# Designing a minibinder for a Cytophagales thiol:disulfide interchange protein

The target is a thiol:disulfide interchange protein from Cytophagales, or possibly one domain of it.

Target sequence: MKYIYLLTLCTLLMAGCVTNEKSDLEKIELKALNGTTINMSDYKNKIVFINFWATWCKPCIQEMPTIAKAMEQLKDEDVVFLFPSNESVDLIQGFKERRSFDFNYVQAQNMEALNIMALPTTFIFDKSGKLQFSEAGFRDWSKPENIFLITNKTTNP

Starting binder: DDDDYYYFNVMENSEDAKDLDDDWDEFDEEVIYEDENKRIVEVYASNKDGERKRVGRTIYIKQ

Predicted starting complex, target first:
């Protein structure tokens, strides 16, 4: 009679499940306007400010000058600003060419899966990729209290 | 009057918005609901040929 039992294969499968966890930031699926996939893990160790918008969204467009002012105030801070729209690249590119903002315009791939139902929507992720802020609606991002929302999320690496 | 509101828009009709190209660069709003605390407008895009499509809604809520 053989009494040999091999359990090592089950242990390997358990290890695989542990390695599949994504950070909150890595759940965002974006493409550059040239069609290349953006690897969100490249932004680890940075605060990530993501502003979801659309070309037809008047409050989004009215908010953009306030974000440009915030970006200037934060130029020496380790903050990445991304501006995803789920529209066609042609629409996003046309908007970019008609505006003077030096924004990182990108295409969102999974806004519905993220349950983004209103625009503008702003997400702020800390340096560990954890979601610290999520709100819809217009906000004057140049105001001191809103600058603190962006920078005060750095205490948990 | 608009200075007294914060507002956001709802992407409830993204199907029409995804068919737009950069010729659709004129936008207008039609009020569909208004009371003392809230105004809801529908947002329309127009192209150079005079076609007009509903692309979304803006909800103004009095602060």

Every complex here is a computed model, and every binding outcome is a prediction, not a measurement.

## 1. N9->D/F27->Y

N9->D/F27->Y on the target: a predicted wash. The swaps put a negative charge on the binder's first strand and a hydroxyl on its second. Neither the starting binder nor this variant docks convincingly, so there are no contacts to compare. The starting design remains the parent, the design on which the next variant is built.

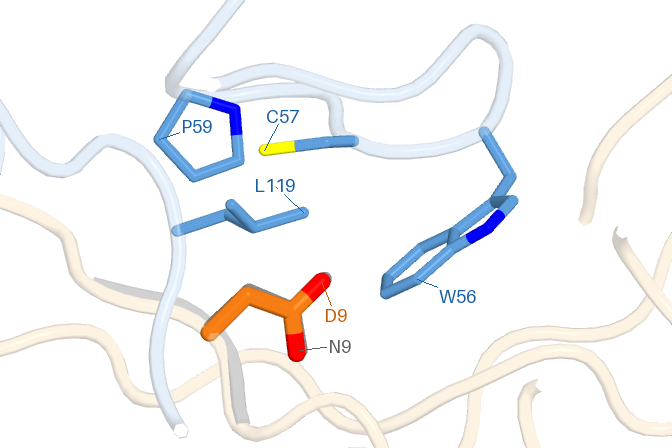
Binder swap N9->D with target W56, C57, P59 and L119, showing the old side chain in gray, the new one in orange and target residues in blue. Only one of the repeated predictions is pictured each time, with dashes for its possible hydrogen bonds; the text follows the consensus of the predictions, so the two can differ.

## 2. L20->A/V43->I

With L20->A/V43->I in place, the binder is predicted to underperform the parent. A loop leucine shrinks, and a valine on the third strand gains a carbon. The placement on the target is still uncertain, so contacts cannot explain the decline. Both swaps are dropped.

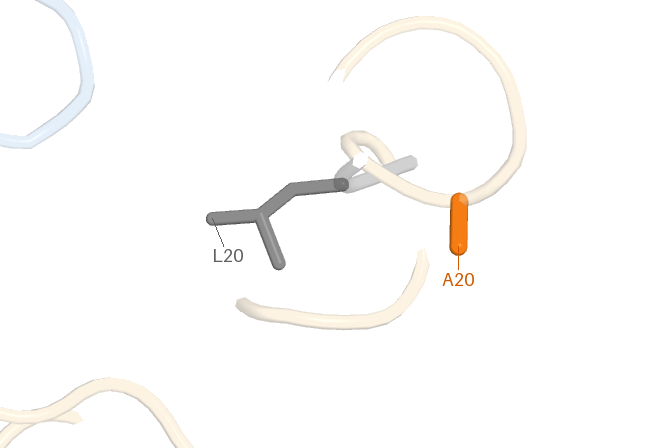
Binder swap L20->A, with the old binder laid onto the new pose and no target residue near enough to draw.

## 3. F27->N/E29->I

Once F27->N/E29->I is made, the modeled interaction with the target is undermined. The binder's second strand trades an aromatic ring for a small amide, and an acid for a branched hydrocarbon. No reliable pose emerges to show why this hurts, and the parent stands.

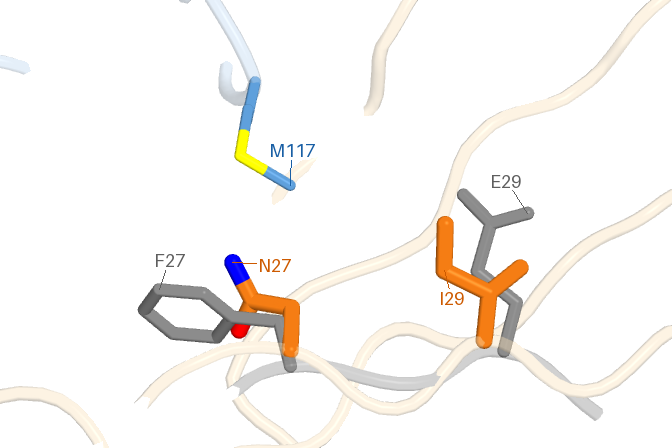
Binder swaps F27->N/E29->I with target M117, the old binder laid onto the new pose.

## 4. F8->W/M11->K/L20->V/E29->D

F8->W/M11->K/L20->V/E29->D on the target: a predicted impairment. The binder's first strand gets a larger ring, the following loop gains a positive charge, and loop position 20 and strand position 29 are shortened. With the docking unresolved, no single swap can be blamed, and none is kept.

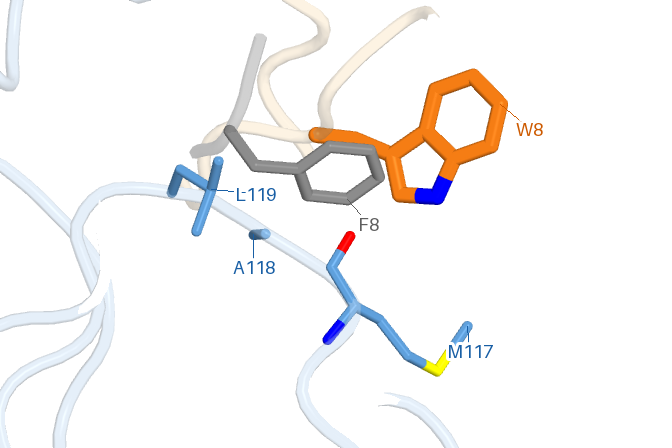
Binder swap F8->W with target M117, A118 and L119, the old binder laid onto the new pose.

## 5. E29->W

With E29->W in place, the binder is expected to underperform the parent. This lone swap shows that glutamate is preferred to a bulky aromatic at this second-strand position, though without a trustworthy pose the reason is unknown. Binder E29 stays.

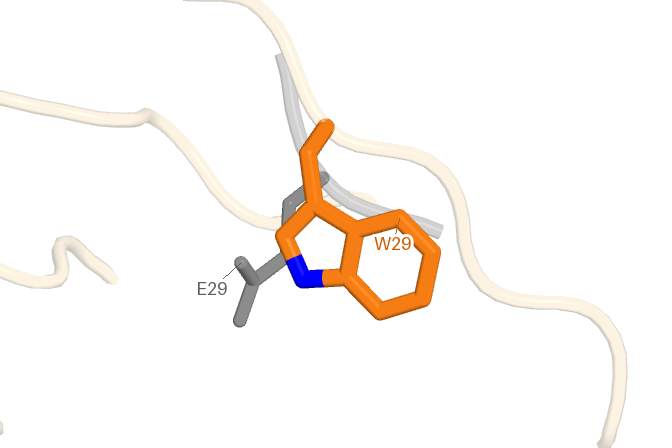
Binder swap E29->W, with the old binder laid onto the new pose and no target residue within drawing range.

## 6. D2->E/N9->Q

Once D2->E/N9->Q is made, the predicted interaction is strengthened, and the binder settles into a defined pose. On the first strand, binder Q9 hydrogen-bonds to the backbone of target W56 and K58 and lies against W56, C57 and P59. Its own backbone pairs with that of target L119. Binder E2, in the N-terminal loop, makes no lasting contact.

Glutamine is one methylene longer than asparagine or aspartate, which plausibly lets its amide reach the target backbone, although the swap is not tested alone. This variant becomes the parent.

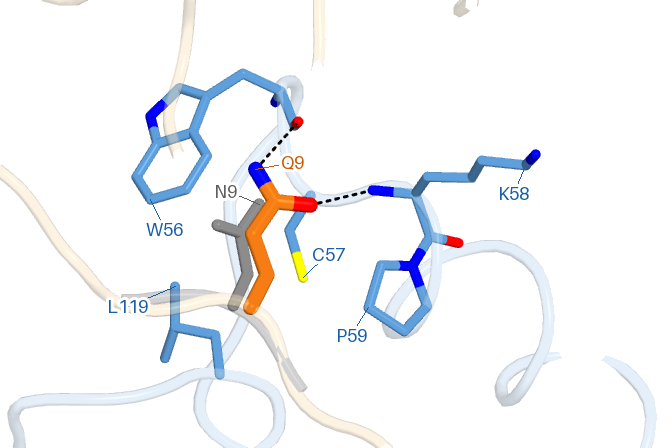
Binder swap N9->Q with target W56, C57, K58, P59 and L119.

## 7. A17->K/S46->K

A17->K/S46->K on the target: a predicted improvement. In the binder's helix, A17 only grazes target W56, whereas K17 rests against it. Lysine's long hydrocarbon stem suits the broad surface of a tryptophan, which may explain the gain. Third-strand position 46 stays clear of the target, while binder E29 now packs against target K58. Both swaps carry forward.

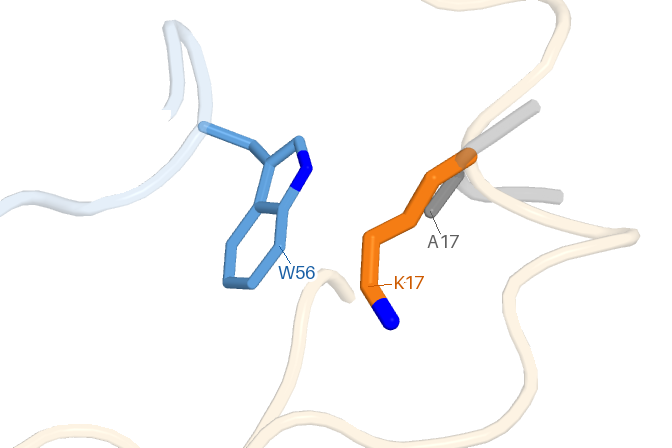
Binder swap A17->K with target W56.

## 8. F27->Y/E29->D

With F27->Y/E29->D in place, the binder is predicted to fall far below the parent. Binder F27 nestles against target W56, K58 and I61. Tyrosine keeps W56 but leaves K58 and I61, hydrogen-bonding to target T55 instead. The shorter binder D29 retains the salt bridge to K58 without the packing.

Elsewhere, binder Q9 loses its bond to the W56 backbone, and binder M11 and L20 leave target I116 and W56, respectively. The new hydrogen bonds apparently do not repay these losses. The parent stands.

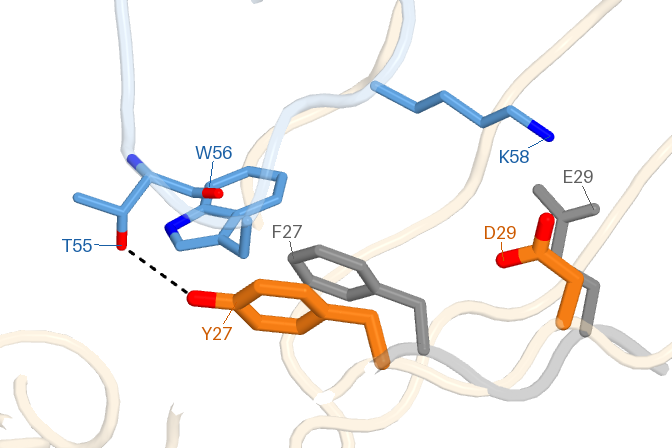
Binder swaps F27->Y/E29->D with target T55, W56 and K58, the old binder laid onto the new pose.

## 9. Y7->M/M11->L/D25->F/V55->Y

Once Y7->M/M11->L/D25->F/V55->Y is made, the modeled interaction is severely undermined, and the defined pose disappears. In the parent, first-strand Y7 covers target P59 and F138, and fourth-strand V55 meets target W56. Binder loop residue M11 sits among target W56, M111 and I116 through L119. Second-strand D25 has no stable contact.

Branched leucine may fit that nonpolar pocket less well than flexible methionine, but any of the swaps could be responsible. All are discarded.

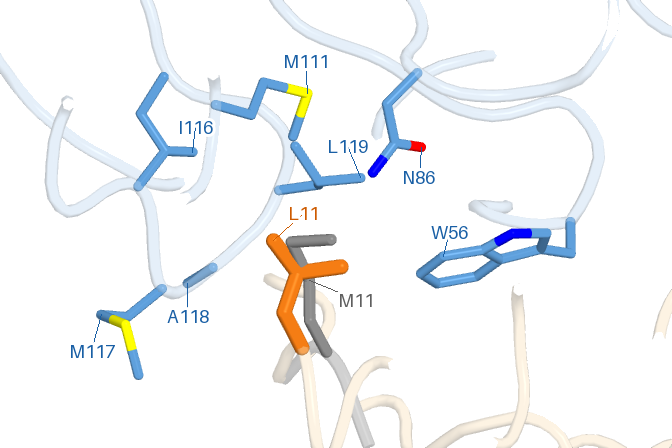
Binder swap M11->L with target W56, N86, M111 and I116 through L119.

## 10. V10->Y

V10->Y on the target: a large predicted impairment. Valine and tyrosine alike merely brush target M117 and A118 from the binder's first strand, but nearby binder F8 loses its hold on A118. The bulky ring may disturb how the strand sits, though the contacts explain little of so large a drop. Binder V10 stays.

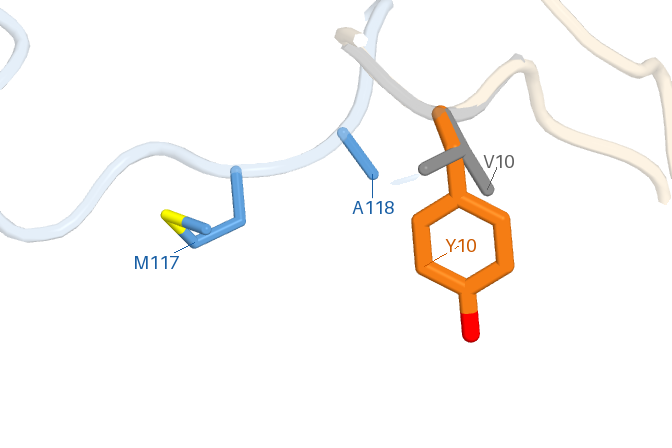
Binder swap V10->Y with target M117 and A118.

## 11. D22->P/R57->K

With D22->P/R57->K in place, the binder is predicted to outperform the parent. Binder loop residue D22 only skims the target helix bearing D90, L91, G94 and R98, whereas P22 fits against L91 and G94. Proline's compact nonpolar ring suits the flat spot that a glycine leaves on a helix, and it may also stiffen the loop. Fourth-strand position 57 is out of contact before and after, so proline is the likelier contributor. Both swaps join the parent.

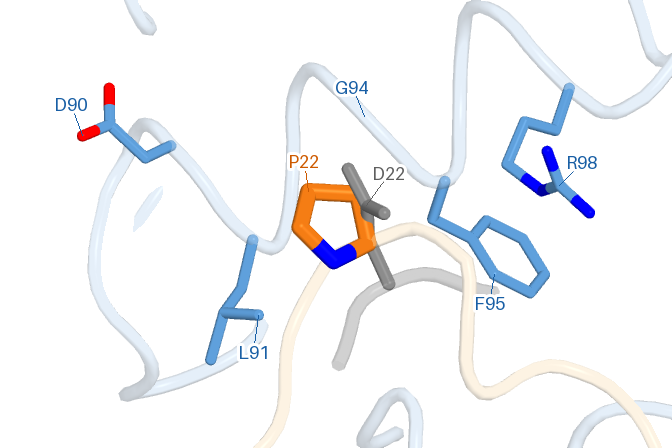
Binder swap D22->P with target D90, L91, G94, F95 and R98.

## 12. F8->Y/N13->D/D21->T/R54->Y

Once F8->Y/N13->D/D21->T/R54->Y is made, the computed interaction is strengthened. Binder Y8 lies on target A118 as phenylalanine did, and loop residue T21 skims target L91 as aspartate did. Binder loop position 13 and fourth-strand position 54 remain off the interface. These contacts do not account for the gain, and the whole set carries forward.

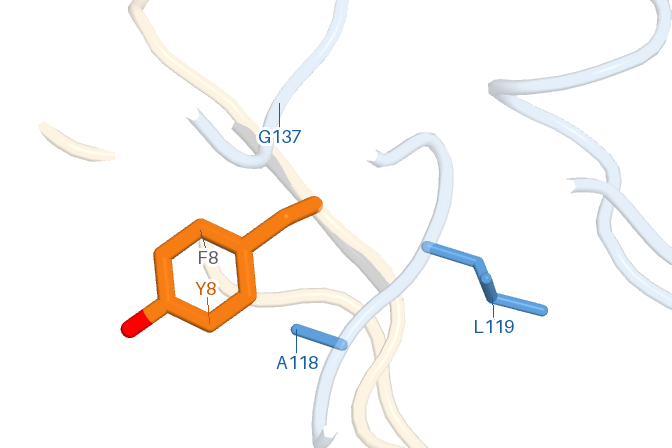
Binder swap F8->Y with target A118, L119 and G137.

## 13. D25->E/F27->Y

D25->E/F27->Y on the target: a large predicted impairment. In the current parent, binder D25 forms a salt bridge with target R98, but the longer E25 only leans on that arginine. Binder Y27 again bonds to the target T55 backbone while giving up K58 and I61. Binder L20 and P22 also come away from target W56 and G94, respectively, suggesting that the adjoining loop is displaced. Neither swap is kept.

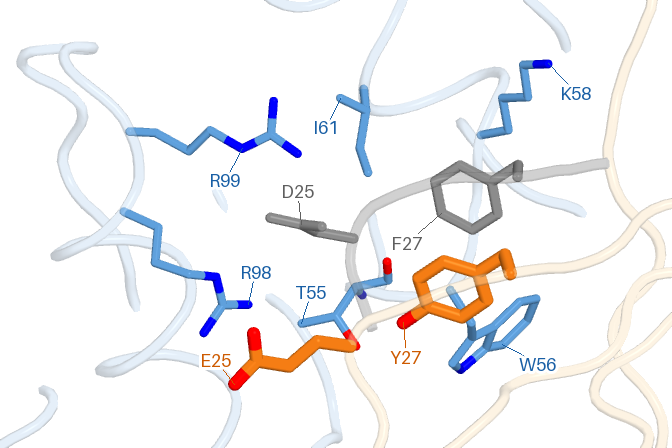
Binder swaps D25->E/F27->Y with target T55, W56, K58, I61, R98 and R99.

## 14. Q9->Y/F27->I

With Q9->Y/F27->I in place, the binder is expected to badly underperform the parent. Binder Y9 still packs against target W56, C57 and P59 and pairs with L119, but glutamine's side-chain hydrogen bonds are gone. The smaller binder I27 reaches only W56.

Binder T58 picks up target P59, yet binder M11 loses target W56, I116 and A118. Nonpolar bulk seems a poor substitute for the glutamine amide, although isoleucine may share the blame. The parent is unchanged.

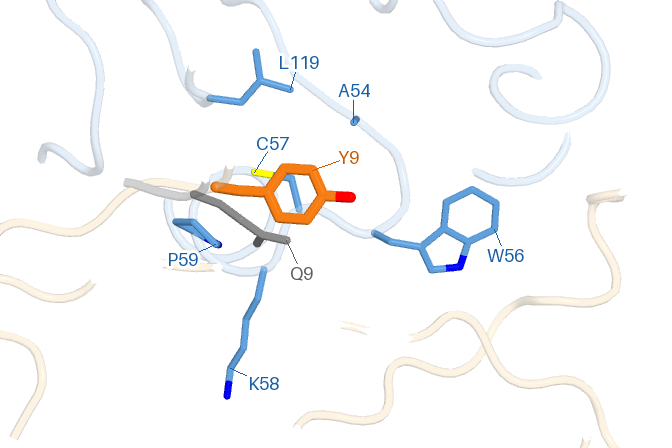
Binder swap Q9->Y with target A54, W56, C57, K58, P59 and L119.

## 15. F27->Y/V43->E

Once F27->Y/V43->E is made, the predicted interaction is sharply undermined. Binder Y27 now hydrogen-bonds to the backbone of target W56 and K58, the same residues that binder Q9 uses, and Q9 loses its W56 bond. The hydroxyl may be competing with the glutamine.

The ring also leaves target I61, and binder P22 loses target G94 and a backbone hydrogen bond to R98. On the third strand, binder V43 grazes K58, but E43 makes no lasting contact despite its complementary charge. The variant is set aside.

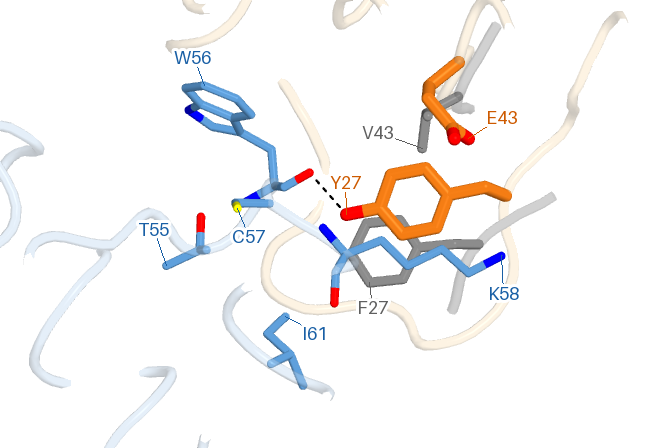
Binder swaps F27->Y/V43->E with target T55, W56, C57, K58 and I61.

## 16. Y7->H/F27->M

Y7->H/F27->M on the target: a large predicted impairment. Binder H7 preserves tyrosine's packing on target P59 and F138 and its backbone pairing with F138, and adds a hydrogen bond to Q62. Binder M27 keeps target W56 and K58 but not I61, which binder W24 now touches.

Binder L20, P22 and D25 lose their links to target W56, G94 and R98, respectively. Since position 7 keeps its contacts, losing the phenylalanine is a plausible, unproven cause. The parent stands.

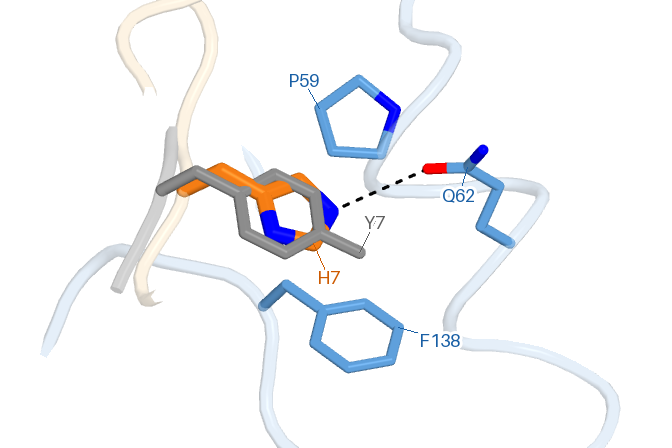
Binder swap Y7->H with target P59, Q62 and F138.

## 17. Y7->E/D25->E

With Y7->E/D25->E in place, the binder is predicted to trail the parent by a wide margin. Binder E7 keeps target P59 and the backbone pairing with F138, but no longer packs on F138. Binder E25 forms salt bridges to target R99 as well as R98, while binder P22 slips off target L91.

A carboxylate probably suits the proline and phenylalanine surface less well than an aromatic ring, and the added salt bridge does not rescue the pair. Both swaps are dropped.

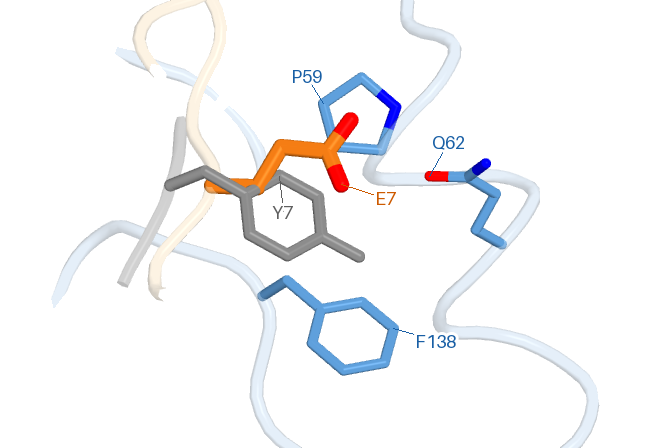
Binder swap Y7->E with target P59, Q62 and F138.

## 18. W24->Y

Once W24->Y is made, the modeled interaction is strengthened. Neither ring at this binder loop position holds a contact with the target, but the neighbors respond: binder L20 gains target L91, and the backbone of binder D25 hydrogen-bonds to target R99. The benefit therefore looks indirect, with the smaller ring perhaps letting the loop settle closer. This variant becomes the parent.

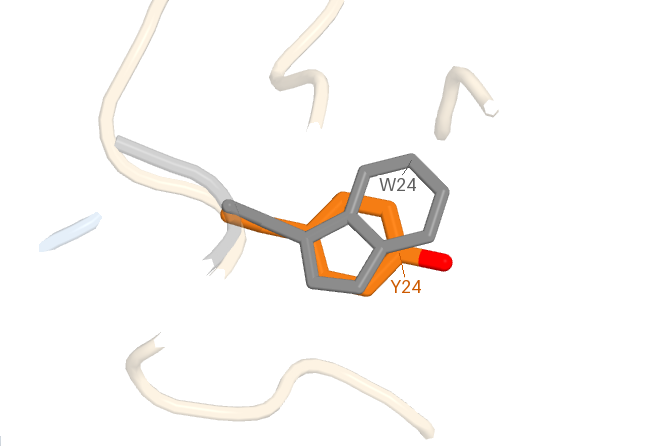
Binder swap W24->Y, with no target residue close enough to appear.

## 19. Y8->I/L20->Y

Y8->I/L20->Y on the target: a large predicted impairment, with no dependable pose left. In the parent, first-strand Y8 covers target A118, and loop residue L20 spans target W56 and L91. Isoleucine removes a flat ring from the first site, and tyrosine may crowd the second, but their effects cannot be separated. Neither is kept.

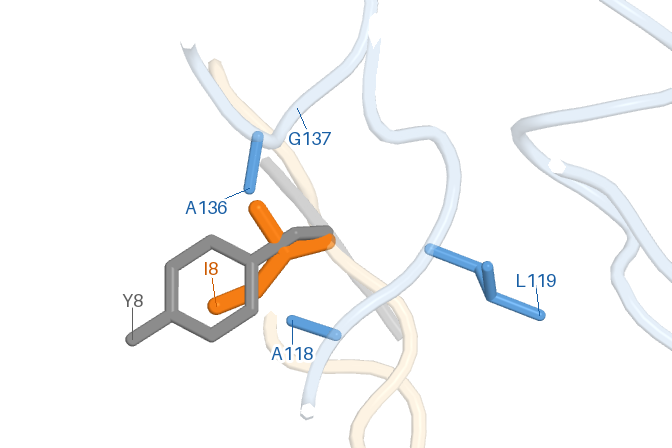
Binder swap Y8->I with target A118, L119, A136 and G137.

## What this target wants from a binder

The best design is variant 18, which has a confidently modeled interface and is predicted to bind far better than the start. It carries D2->E/F8->Y/N9->Q/N13->D/A17->K/D21->T/D22->P/W24->Y/S46->K/R54->Y/R57->K.

Final binder: DEDDYYYYQVMEDSEDKKDLTPDYDEFDEEVIYEDENKRIVEVYAKNKDGERKYVGKTIYIKQ

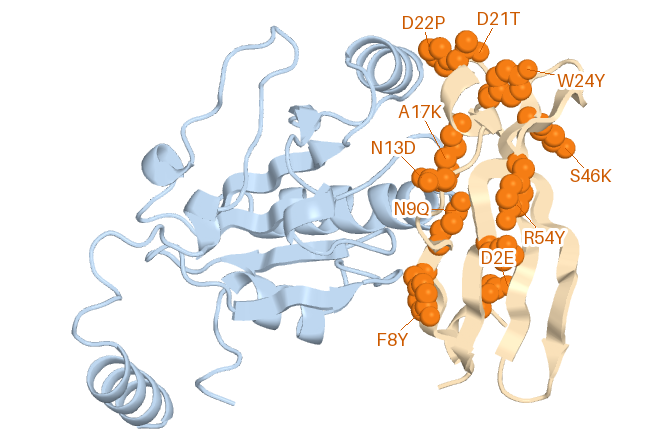
The final complex, with the target in pale blue, the binder in pale orange and side chains that differ from the start as orange spheres.

The predictions favor a first strand and adjoining loop that pair backbone to backbone with target F138, L119 and M117, through binder Y7, Q9 and M11. Tyrosines at binder positions 6 to 8 cover target A136, G137, P59, F138 and A118. Position 9 favors glutamine, whose amide reaches the backbone of target W56 and K58, and position 11 favors methionine in the pocket by target M111 and I116.

Target W56 is the hub, surrounded by binder Q9, M11, K17, L20, F27 and V55, largely through nonpolar packing. Phenylalanine is favored at position 27, where no replacement reaches target I61. At the edges, the models favor proline at 22 against target L91 and G94, tyrosine over tryptophan at 24, aspartate at 25 for target R98, and glutamate at 29 for target K58.

The predictions argue against tyrosine at binder position 10 and, less directly because those swaps come in combinations, against replacing Y7, Q9, M11, L20, D25 or F27, or removing the ring at 8. Above all, they disfavor trading established packing for an extra hydrogen bond or salt bridge.